# Designing a minibinder against a Moraxella YraN family protein

The surface covered by the binder consists of strands and neighboring loops of a YraN family protein from Moraxella, including its C-terminal tail. The binder has 64 residues and approaches with two helices and the loop between them. Every structure here, and every gain, loss or tie, is calculated rather than measured.

Target sequence: MNDLSQRQCTHKTTHHQADNKKSIGDFYEQRARAWAEHSGLELVACNFYAPRLGEIDIIAKQSNTDRFGRTIQTLIFIEVRSRKLGQFTNSIESITPAKQRKIIQTAQYFVAKNPQFEQYDCRFDVIAFDHQEGIENAQWVQAAFLTQW

Starting binder sequence: MDYSKLSPEELIKKAKEAKEEMDEYGYQFQLNDDKKNFNPEVLISFLKRARKYLKRIEKRYRRQ

Folding the sequences together gives this model.
Amino acid sequence: MNDLSQRQCTHKTTHHQADNKKSIGDFYEQRARAWAEHSGLELVACNFYAPRLGEIDIIAKQSNTDRFGRTIQTLIFIEVRSRKLGQFTNSIESITPAKQRKIIQTAQYFVAKNPQFEQYDCRFDVIAFDHQEGIENAQWVQAAFLTQW
Amino acid sequence: MDYSKLSPEELIKKAKEAKEEMDEYGYQFQLNDDKKNFNPEVLISFLKRARKYLKRIEKRYRRQ
Repeated sequence: MNDLSQRQCTHKTTHHQADNKKSIGDFYEQRARAWAEHSGLELVACNFYAPRLGEIDIIAKQSNTDRFGRTIQTLIFIEVRSRKLGQFTNSIESITPAKQRKIIQTAQYFVAKNPQFEQYDCRFDVIAFDHQEGIENAQWVQAAFLTQW
Repeated sequence: MDYSKLSPEELIKKAKEAKEEMDEYGYQFQLNDDKKNFNPEVLISFLKRARKYLKRIEKRYRRQ
């Protein structure tokens, strides 16, 4: 069965955001998904969970053509972070080596389960939001870390 | 290599050049070059990451 509807990244929470701090995180995950789509990425999965390994907030893909006419296909694993107080400046948010390893292991599990992506190049991004004072600062750190994959 | 000595205009120019090179290899990175909210640390971080990624790509192309 080819059911793409099972991979849609839609999430409707019935609780109003003022009453539930979990809904604040859902709000920024929705914002990150919208941003990824408006930037031309195709969403593949949301909140992908690998048992005993970890979770990836957004998995997206992109297909482009290089200057030689070759098709370049990229699978992009995105971690969404939200913080109070904007500490984005000199400290562009980096993920600890331990967290990086978990994300990489979870991504490898995803590719193992989805062999259609086996030949894709992989990229690991971070989307970070500052949600203090009603003013939103957002930063998309593309290729935030590399793997030797 | 020492981006901290570049003027804002030079940093923006180099960031645009790096993005154009990524586009030629088929890797579209987002670059905000809005001078109203210029932040040299953000541009320098982008340049460092873009150059590391390009080096990886170019290594693959040399192996053909």

All mutations are in the binder. Each design is made from, and compared with, the best so far, called the reference.

## F29E and S45V

The F29E and S45V mutations are predicted to compromise affinity severely. In the reference, the binder's loop residue Phe29 rests against target Arg123, Gln142 and Ala143, while Ser45 in helix 2 meets target Ile92. The variant cannot be placed reliably. Trading a broad ring for a charged group may be costly even beside an arginine, but S45V could also be responsible.

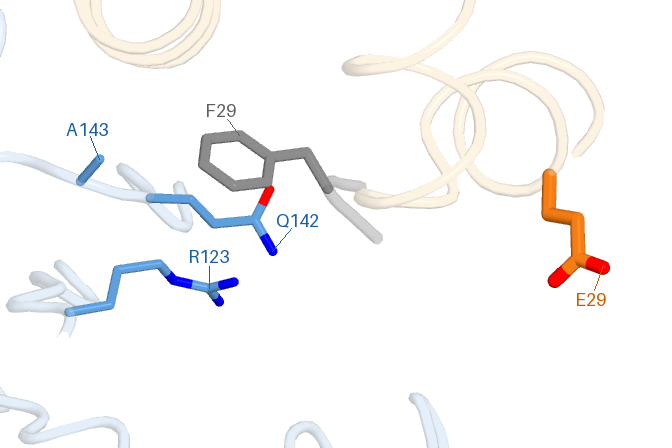
F29E overlaid on the earlier pose, with the old side chain gray, the new one orange, and target Arg123, Gln142 and Ala143 blue. The close-ups each come from a single predicted structure, whose polar contacts are dashed; a bond that most other predictions lack is treated as absent in the text.

## E24P and Y53H

For this binder, E24P with Y53H is predicted to hinder binding greatly. Binder Glu24, in helix 1, makes a salt bridge and a backbone hydrogen bond with target Arg67. Binder Tyr53, in helix 2, hydrogen-bonds to target Asp121 and lies against Arg123, Ala143 and Leu146. No trustworthy complex emerges. Proline may distort the helix, and histidine may be too short to replace tyrosine.

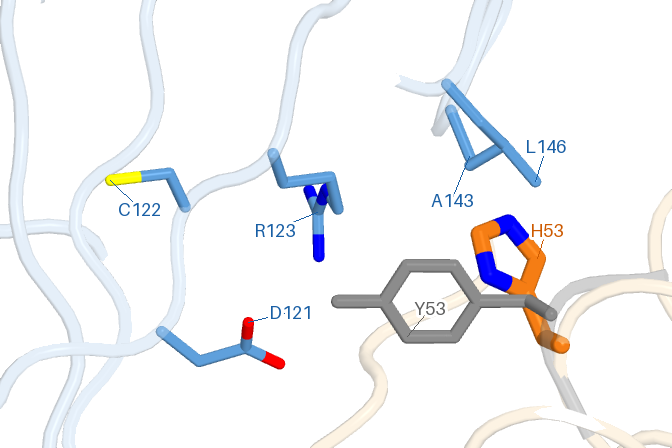
Y53H overlaid on the earlier pose, with target Asp121, Arg123, Ala143 and Leu146.

## Q28E and R49K

Predicted affinity for Q28E with R49K is heavily compromised. Binder Gln28 sits in the loop against target Asn64. From helix 2, Arg49 contacts target Val141 and hydrogen-bonds to the Gln142 backbone. The variant's placement is uncertain. Lysine keeps the charge but lacks arginine's flat, multi-donor tip, which may matter, as may the new charge at 28.

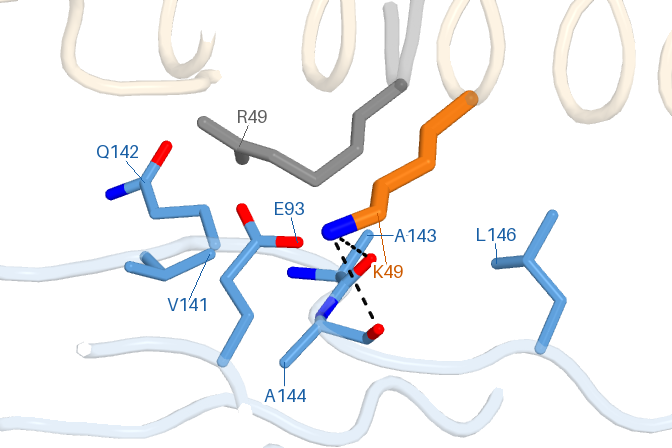
R49K beside target Val141, Gln142 and Ala143.

## E41K

The E41K mutation is predicted to spare affinity. Binder Glu41, in helix 2, only grazes target Asn90 and Ile92, and lysine finds no lasting partner. Binder Tyr61 gains some packing against target Asp66. Tolerance of a charge reversal suggests that position 41 is peripheral. The reference stays.

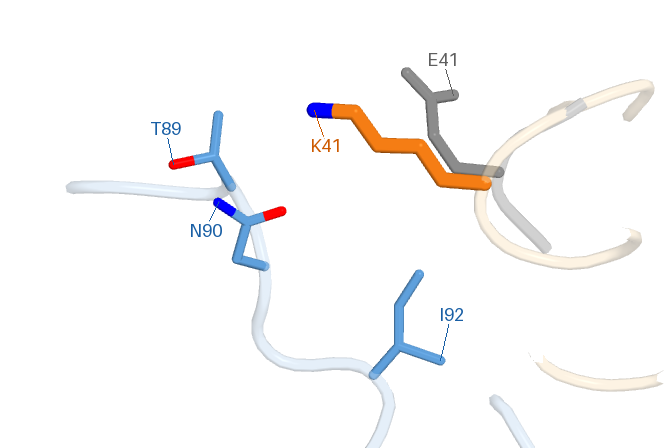
E41K near target Thr89, Asn90 and Ile92.

## V42T and Y61R

For this binder, V42T with Y61R helps predicted binding. Both lie in helix 2, where position 42 goes from marginal contact to nothing steady. Binder Tyr61 hydrogen-bonds to target Asp66 and leans on Phe68; Arg61 instead forms a salt bridge with Asp121, despite the like charge of target Arg70 nearby.

Around it, binder Arg56 loses its bridge to Asp121, Ile57 settles against that aspartate, and Tyr53 bonds to the target's Cys122 backbone. Binder Gln30 leaves target Trp140. The new charge pair is a plausible cause, though it is not isolated from V42T. Both mutations enter the reference.

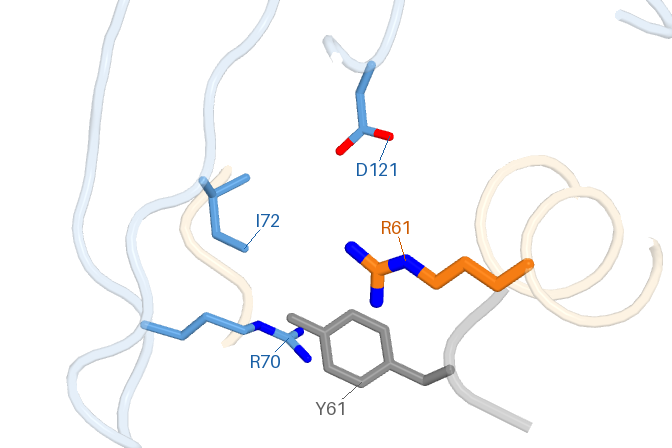
Y61R with the old binder overlaid on the new pose, near target Arg70, Ile72 and Asp121.

## E24G

Predicted affinity for E24G is improved. Binder Gly24 gives up the salt bridge and side-chain packing with target Arg67 but keeps the backbone hydrogen bond. Binder Gln30 regains target Trp140 and bonds to Ser39, while Tyr53 loses its bond to Cys122.

A salt bridge, then, need not be an asset. Exposed charge pairs compete with water, and glycine may let the end of the helix settle more comfortably. E24G is carried forward.

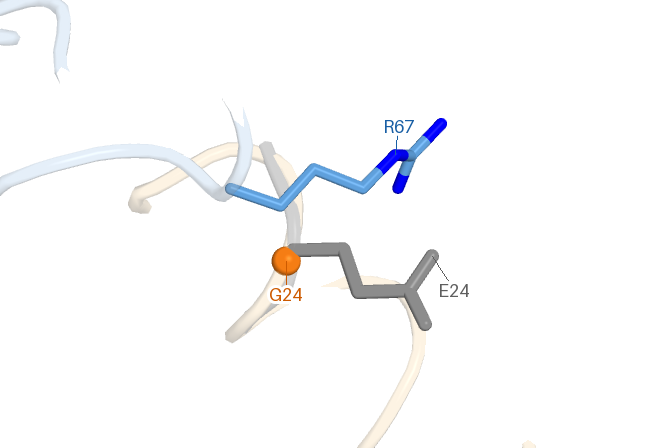
E24G beside target Arg67.

## Q30L and R49M

The Q30L and R49M mutations sharply compromise predicted affinity. The binder's loop residue Gln30 touches target Trp140 and Gln142, bonding to Ser39 and, through backbone, to Gln142. Neither new side chain can replace the polar groups of Gln30 or Arg49, which may explain why no dependable pose is found.

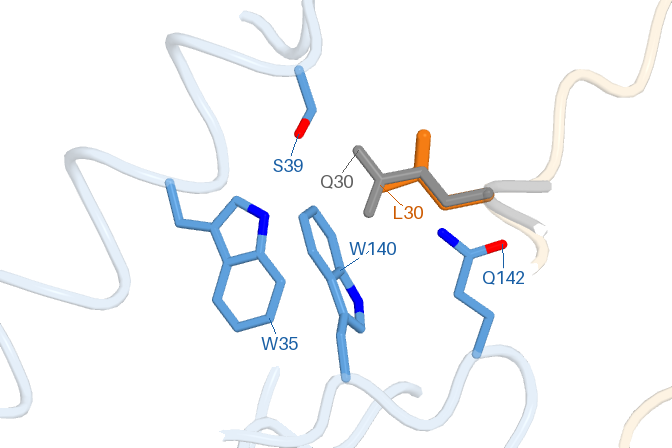
Q30L among target Trp35, Ser39, Trp140 and Gln142.

## D23E and R49L

For this binder, D23E with R49L is expected to hinder binding severely. Binder Asp23, in helix 1, merely brushes target Thr65, whereas leucine at 49 removes the donor to the target's Gln142 backbone. The model again cannot settle on a complex. Lysine, methionine and leucine at 49 all accompany large losses, which implicates arginine's reach and bonding, although each comes with a second mutation.

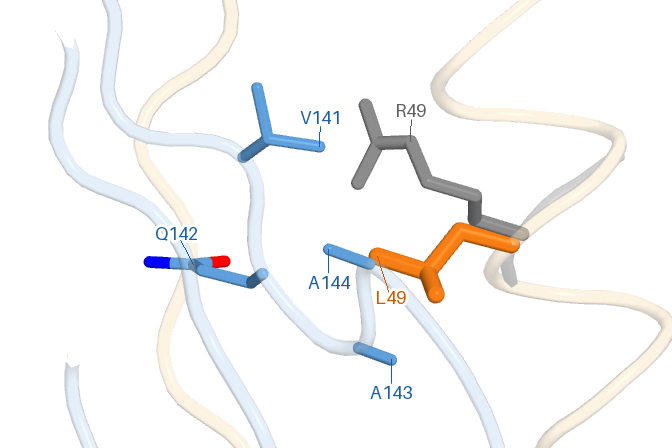
R49L overlaid on the earlier pose, with target Val141, Gln142, Ala143 and Ala144.

## Q30N and A50V

Predicted affinity for Q30N with A50V is improved. The shorter binder Asn30 lets go of target Ser39 and Trp140 but retains its packing and backbone bond with Gln142. Binder Gln28 gains a backbone bond to target Arg123, and Tyr53 recovers its bond to Cys122, while Tyr27 loses packing against Asp121.

Position 50, in helix 2, has no regular target contact before or after. The loop may seat better, or valine may act within the binder. Both mutations join the reference.

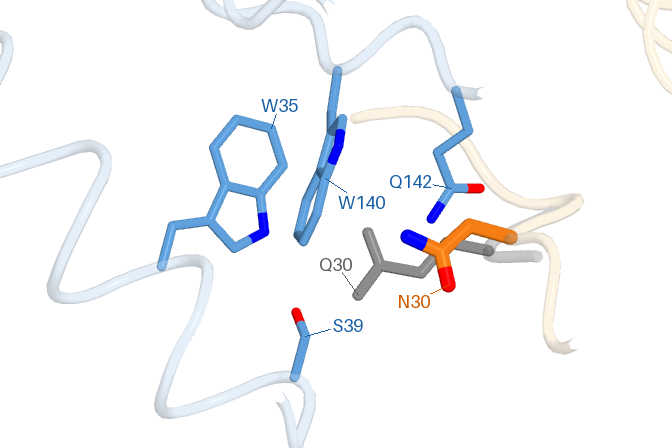
Q30N with target Trp35, Ser39, Trp140 and Gln142.

## M22S and Y27V

The M22S and Y27V mutations spare predicted affinity. Binder position 22, in helix 1, stays clear of the target. In the loop, Tyr27 contacts target Ile72 and bonds to Asp121, whereas Val27 only skims Arg123. Binder Gln28 and Asn30 also lose packing, but Arg61 moves against Ile72, perhaps compensating. Neither mutation is kept.

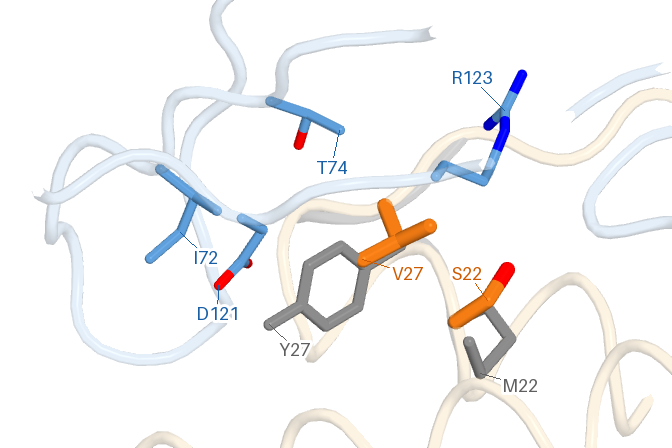
Y27V, made with M22S, near target Ile72, Asp121 and Arg123.

## Y53Q and R61Y

For this binder, Y53Q with R61Y strongly hinders predicted binding, and no credible pose remains. The pair removes the binder's ring from target Arg123, Ala143 and Leu146, along with the salt bridge to Asp121. Tyrosine at 61 is compatible with a modelled complex in the starting binder, so suspicion falls more on position 53, where histidine also accompanies a large loss.

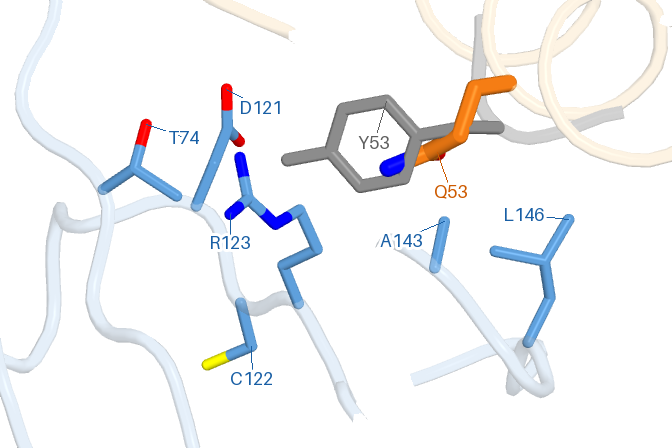
Y53Q with target Cys122, Arg123, Ala143 and Leu146.

## D33F and K48E

Predicted affinity for D33F with K48E is essentially unaltered. Neither binder position, 33 in the loop or 48 in helix 2, holds a target contact before or after, which probably explains why such drastic substitutions pass unnoticed. The reference stands.

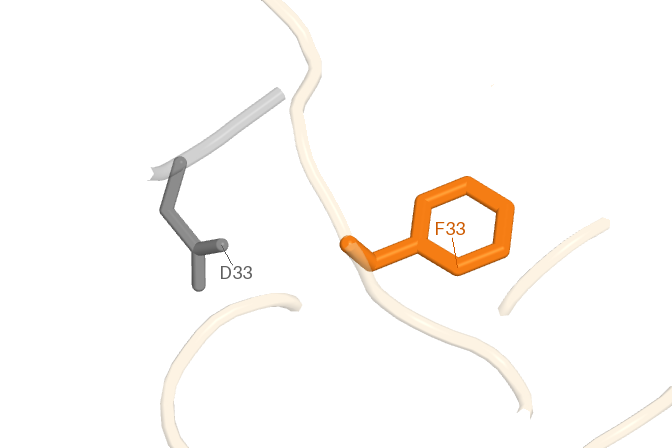
D33F with the old binder overlaid on the new pose and no target residue close enough to draw.

## Y27V and K48E

The Y27V and K48E mutations are expected to spare affinity. Binder Val27 loses tyrosine's contacts with target Ile72 and Asp121, and Glu48 has none. Binder Gln28, Asn30 and Tyr53 shed some interactions, while Arg61 again meets Ile72 and Arg60 bonds to the backbones of target Tyr120 and Trp149. Tyr27 appears dispensable, perhaps because other residues compensate. The reference is unchanged.

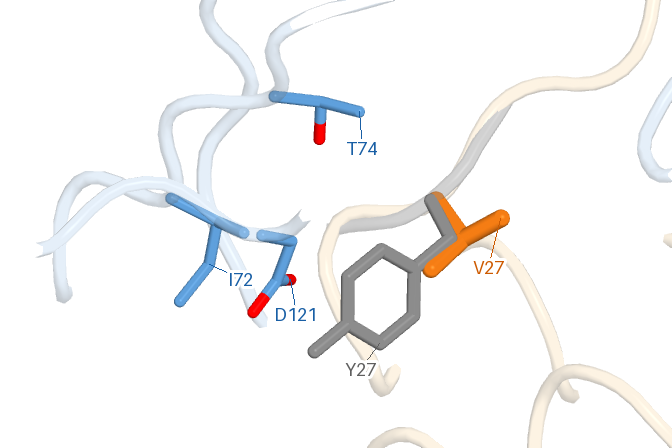
Y27V near target Ile72, Thr74 and Asp121.

## Y27R and R61I

For this binder, Y27R with R61I is predicted to hinder binding. Binder Arg27 keeps contact with target Ile72 and takes over the salt bridge to Asp121, while Ile61 disengages. Binder Ile57 leaves Asp121 and Asn30 loses its packing on Gln142, though Gln28 gains a backbone bond to target Gln62. A bridge from the loop may not substitute for one that anchors helix 2.

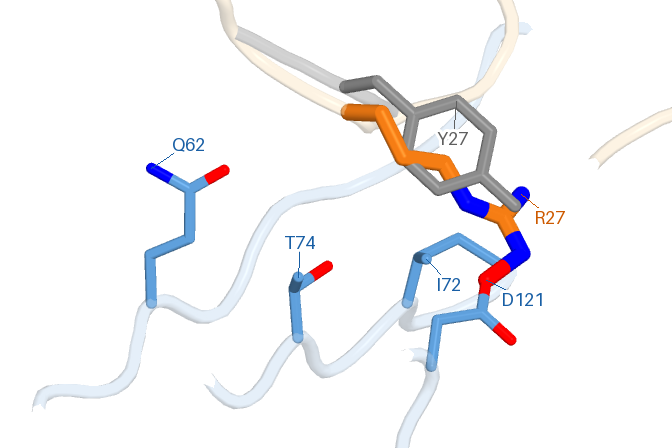
Y27R with target Gln62, Ile72, Thr74 and Asp121.

## G24Y and R60Y

Predicted affinity for G24Y with R60Y is badly compromised. In the reference, binder Gly24 bonds to the backbone of target Arg67, and Arg60 in helix 2 lies at the fringe of target Cys122 and Trp149. The variant has no reliable placement. Either ring could crowd the interface, but the contacts do not settle the cause.

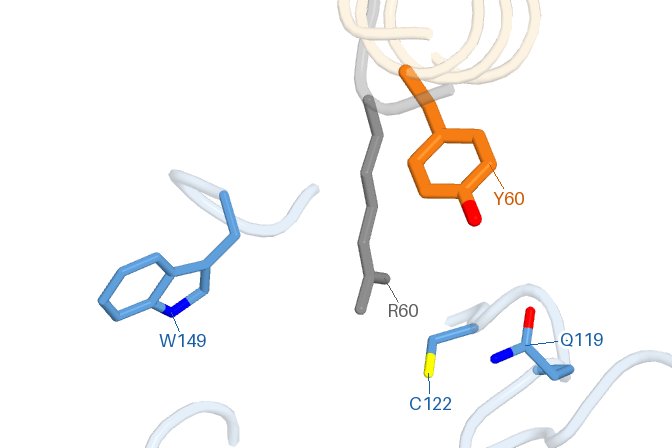
R60Y overlaid on the earlier pose, with target Gln119, Cys122 and Trp149.

## G24E and Y25F

The G24E and Y25F mutations compromise predicted affinity. Binder Glu24 restores the salt bridge and packing with target Arg67. Its helix 1 neighbor at 25 only grazes target Asp66 and Ile72 with either ring. Binder Tyr27 regains packing on target Asp121, but Gln28 and Asn30 lose theirs on Asn64 and Gln142. This agrees with the earlier preference for glycine, though Y25F may contribute.

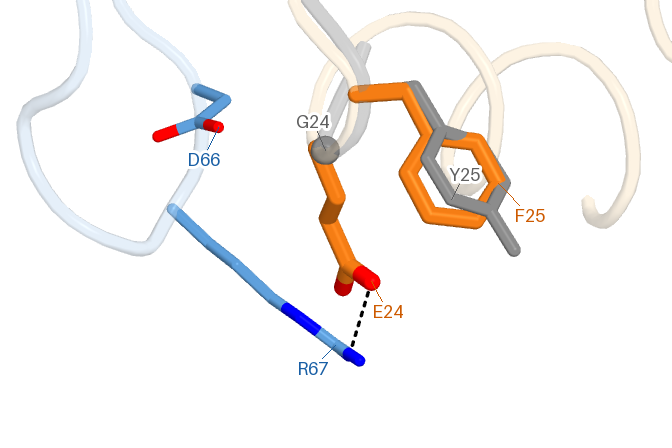
G24E and Y25F beside target Asp66 and Arg67.

## The resulting binder

The best design carries E24G, Q30N, V42T, A50V and Y61R. Its predicted binding is far better than that of the starting binder, and its interface is modelled with confidence.

Final binder sequence: MDYSKLSPEELIKKAKEAKEEMDGYGYQFNLNDDKKNFNPETLISFLKRVRKYLKRIEKRRRRQ

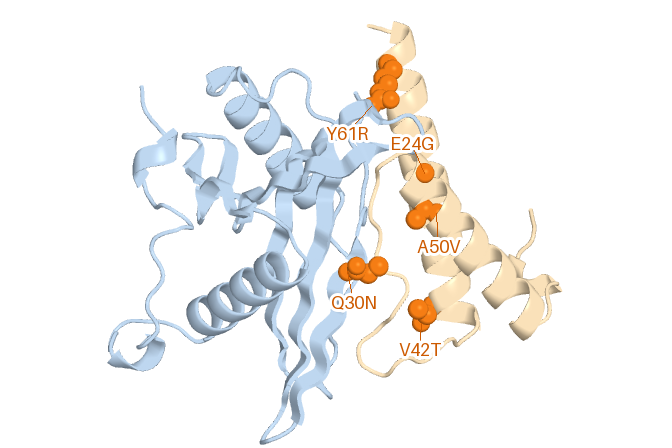
The final complex, with the target pale blue, the binder pale orange, and side chains that differ from the start as orange spheres.

## What this target wants

The predictions favor a binder loop held by backbone hydrogen bonds, from positions 24, 26, 28 and 30 to target Arg67, Asn64, Arg123 and Gln142, respectively. Glycine is preferred to glutamate at 24, and the best design has a compact, polar asparagine at 30.

They also favor aromatic rings at binder positions 29 and 53 over target Arg123 and Ala143, arginine at 49 to reach the Gln142 backbone, and arginine at 61 to pair with Asp121. Binder Ile57 lies against that aspartate, and Arg56 bonds to the backbone of the target's tail, from Thr147 to Trp149. Most of these preferences rest on paired mutations and remain inferences.

Binder positions 22, 33, 41 and 48 tolerate the changes tried, and 27 accepts valine. The predictions argue against replacing Arg49, removing the rings at 29 or 53, putting proline or tyrosine at 24, or moving the Asp121 salt bridge from helix 2 into the loop.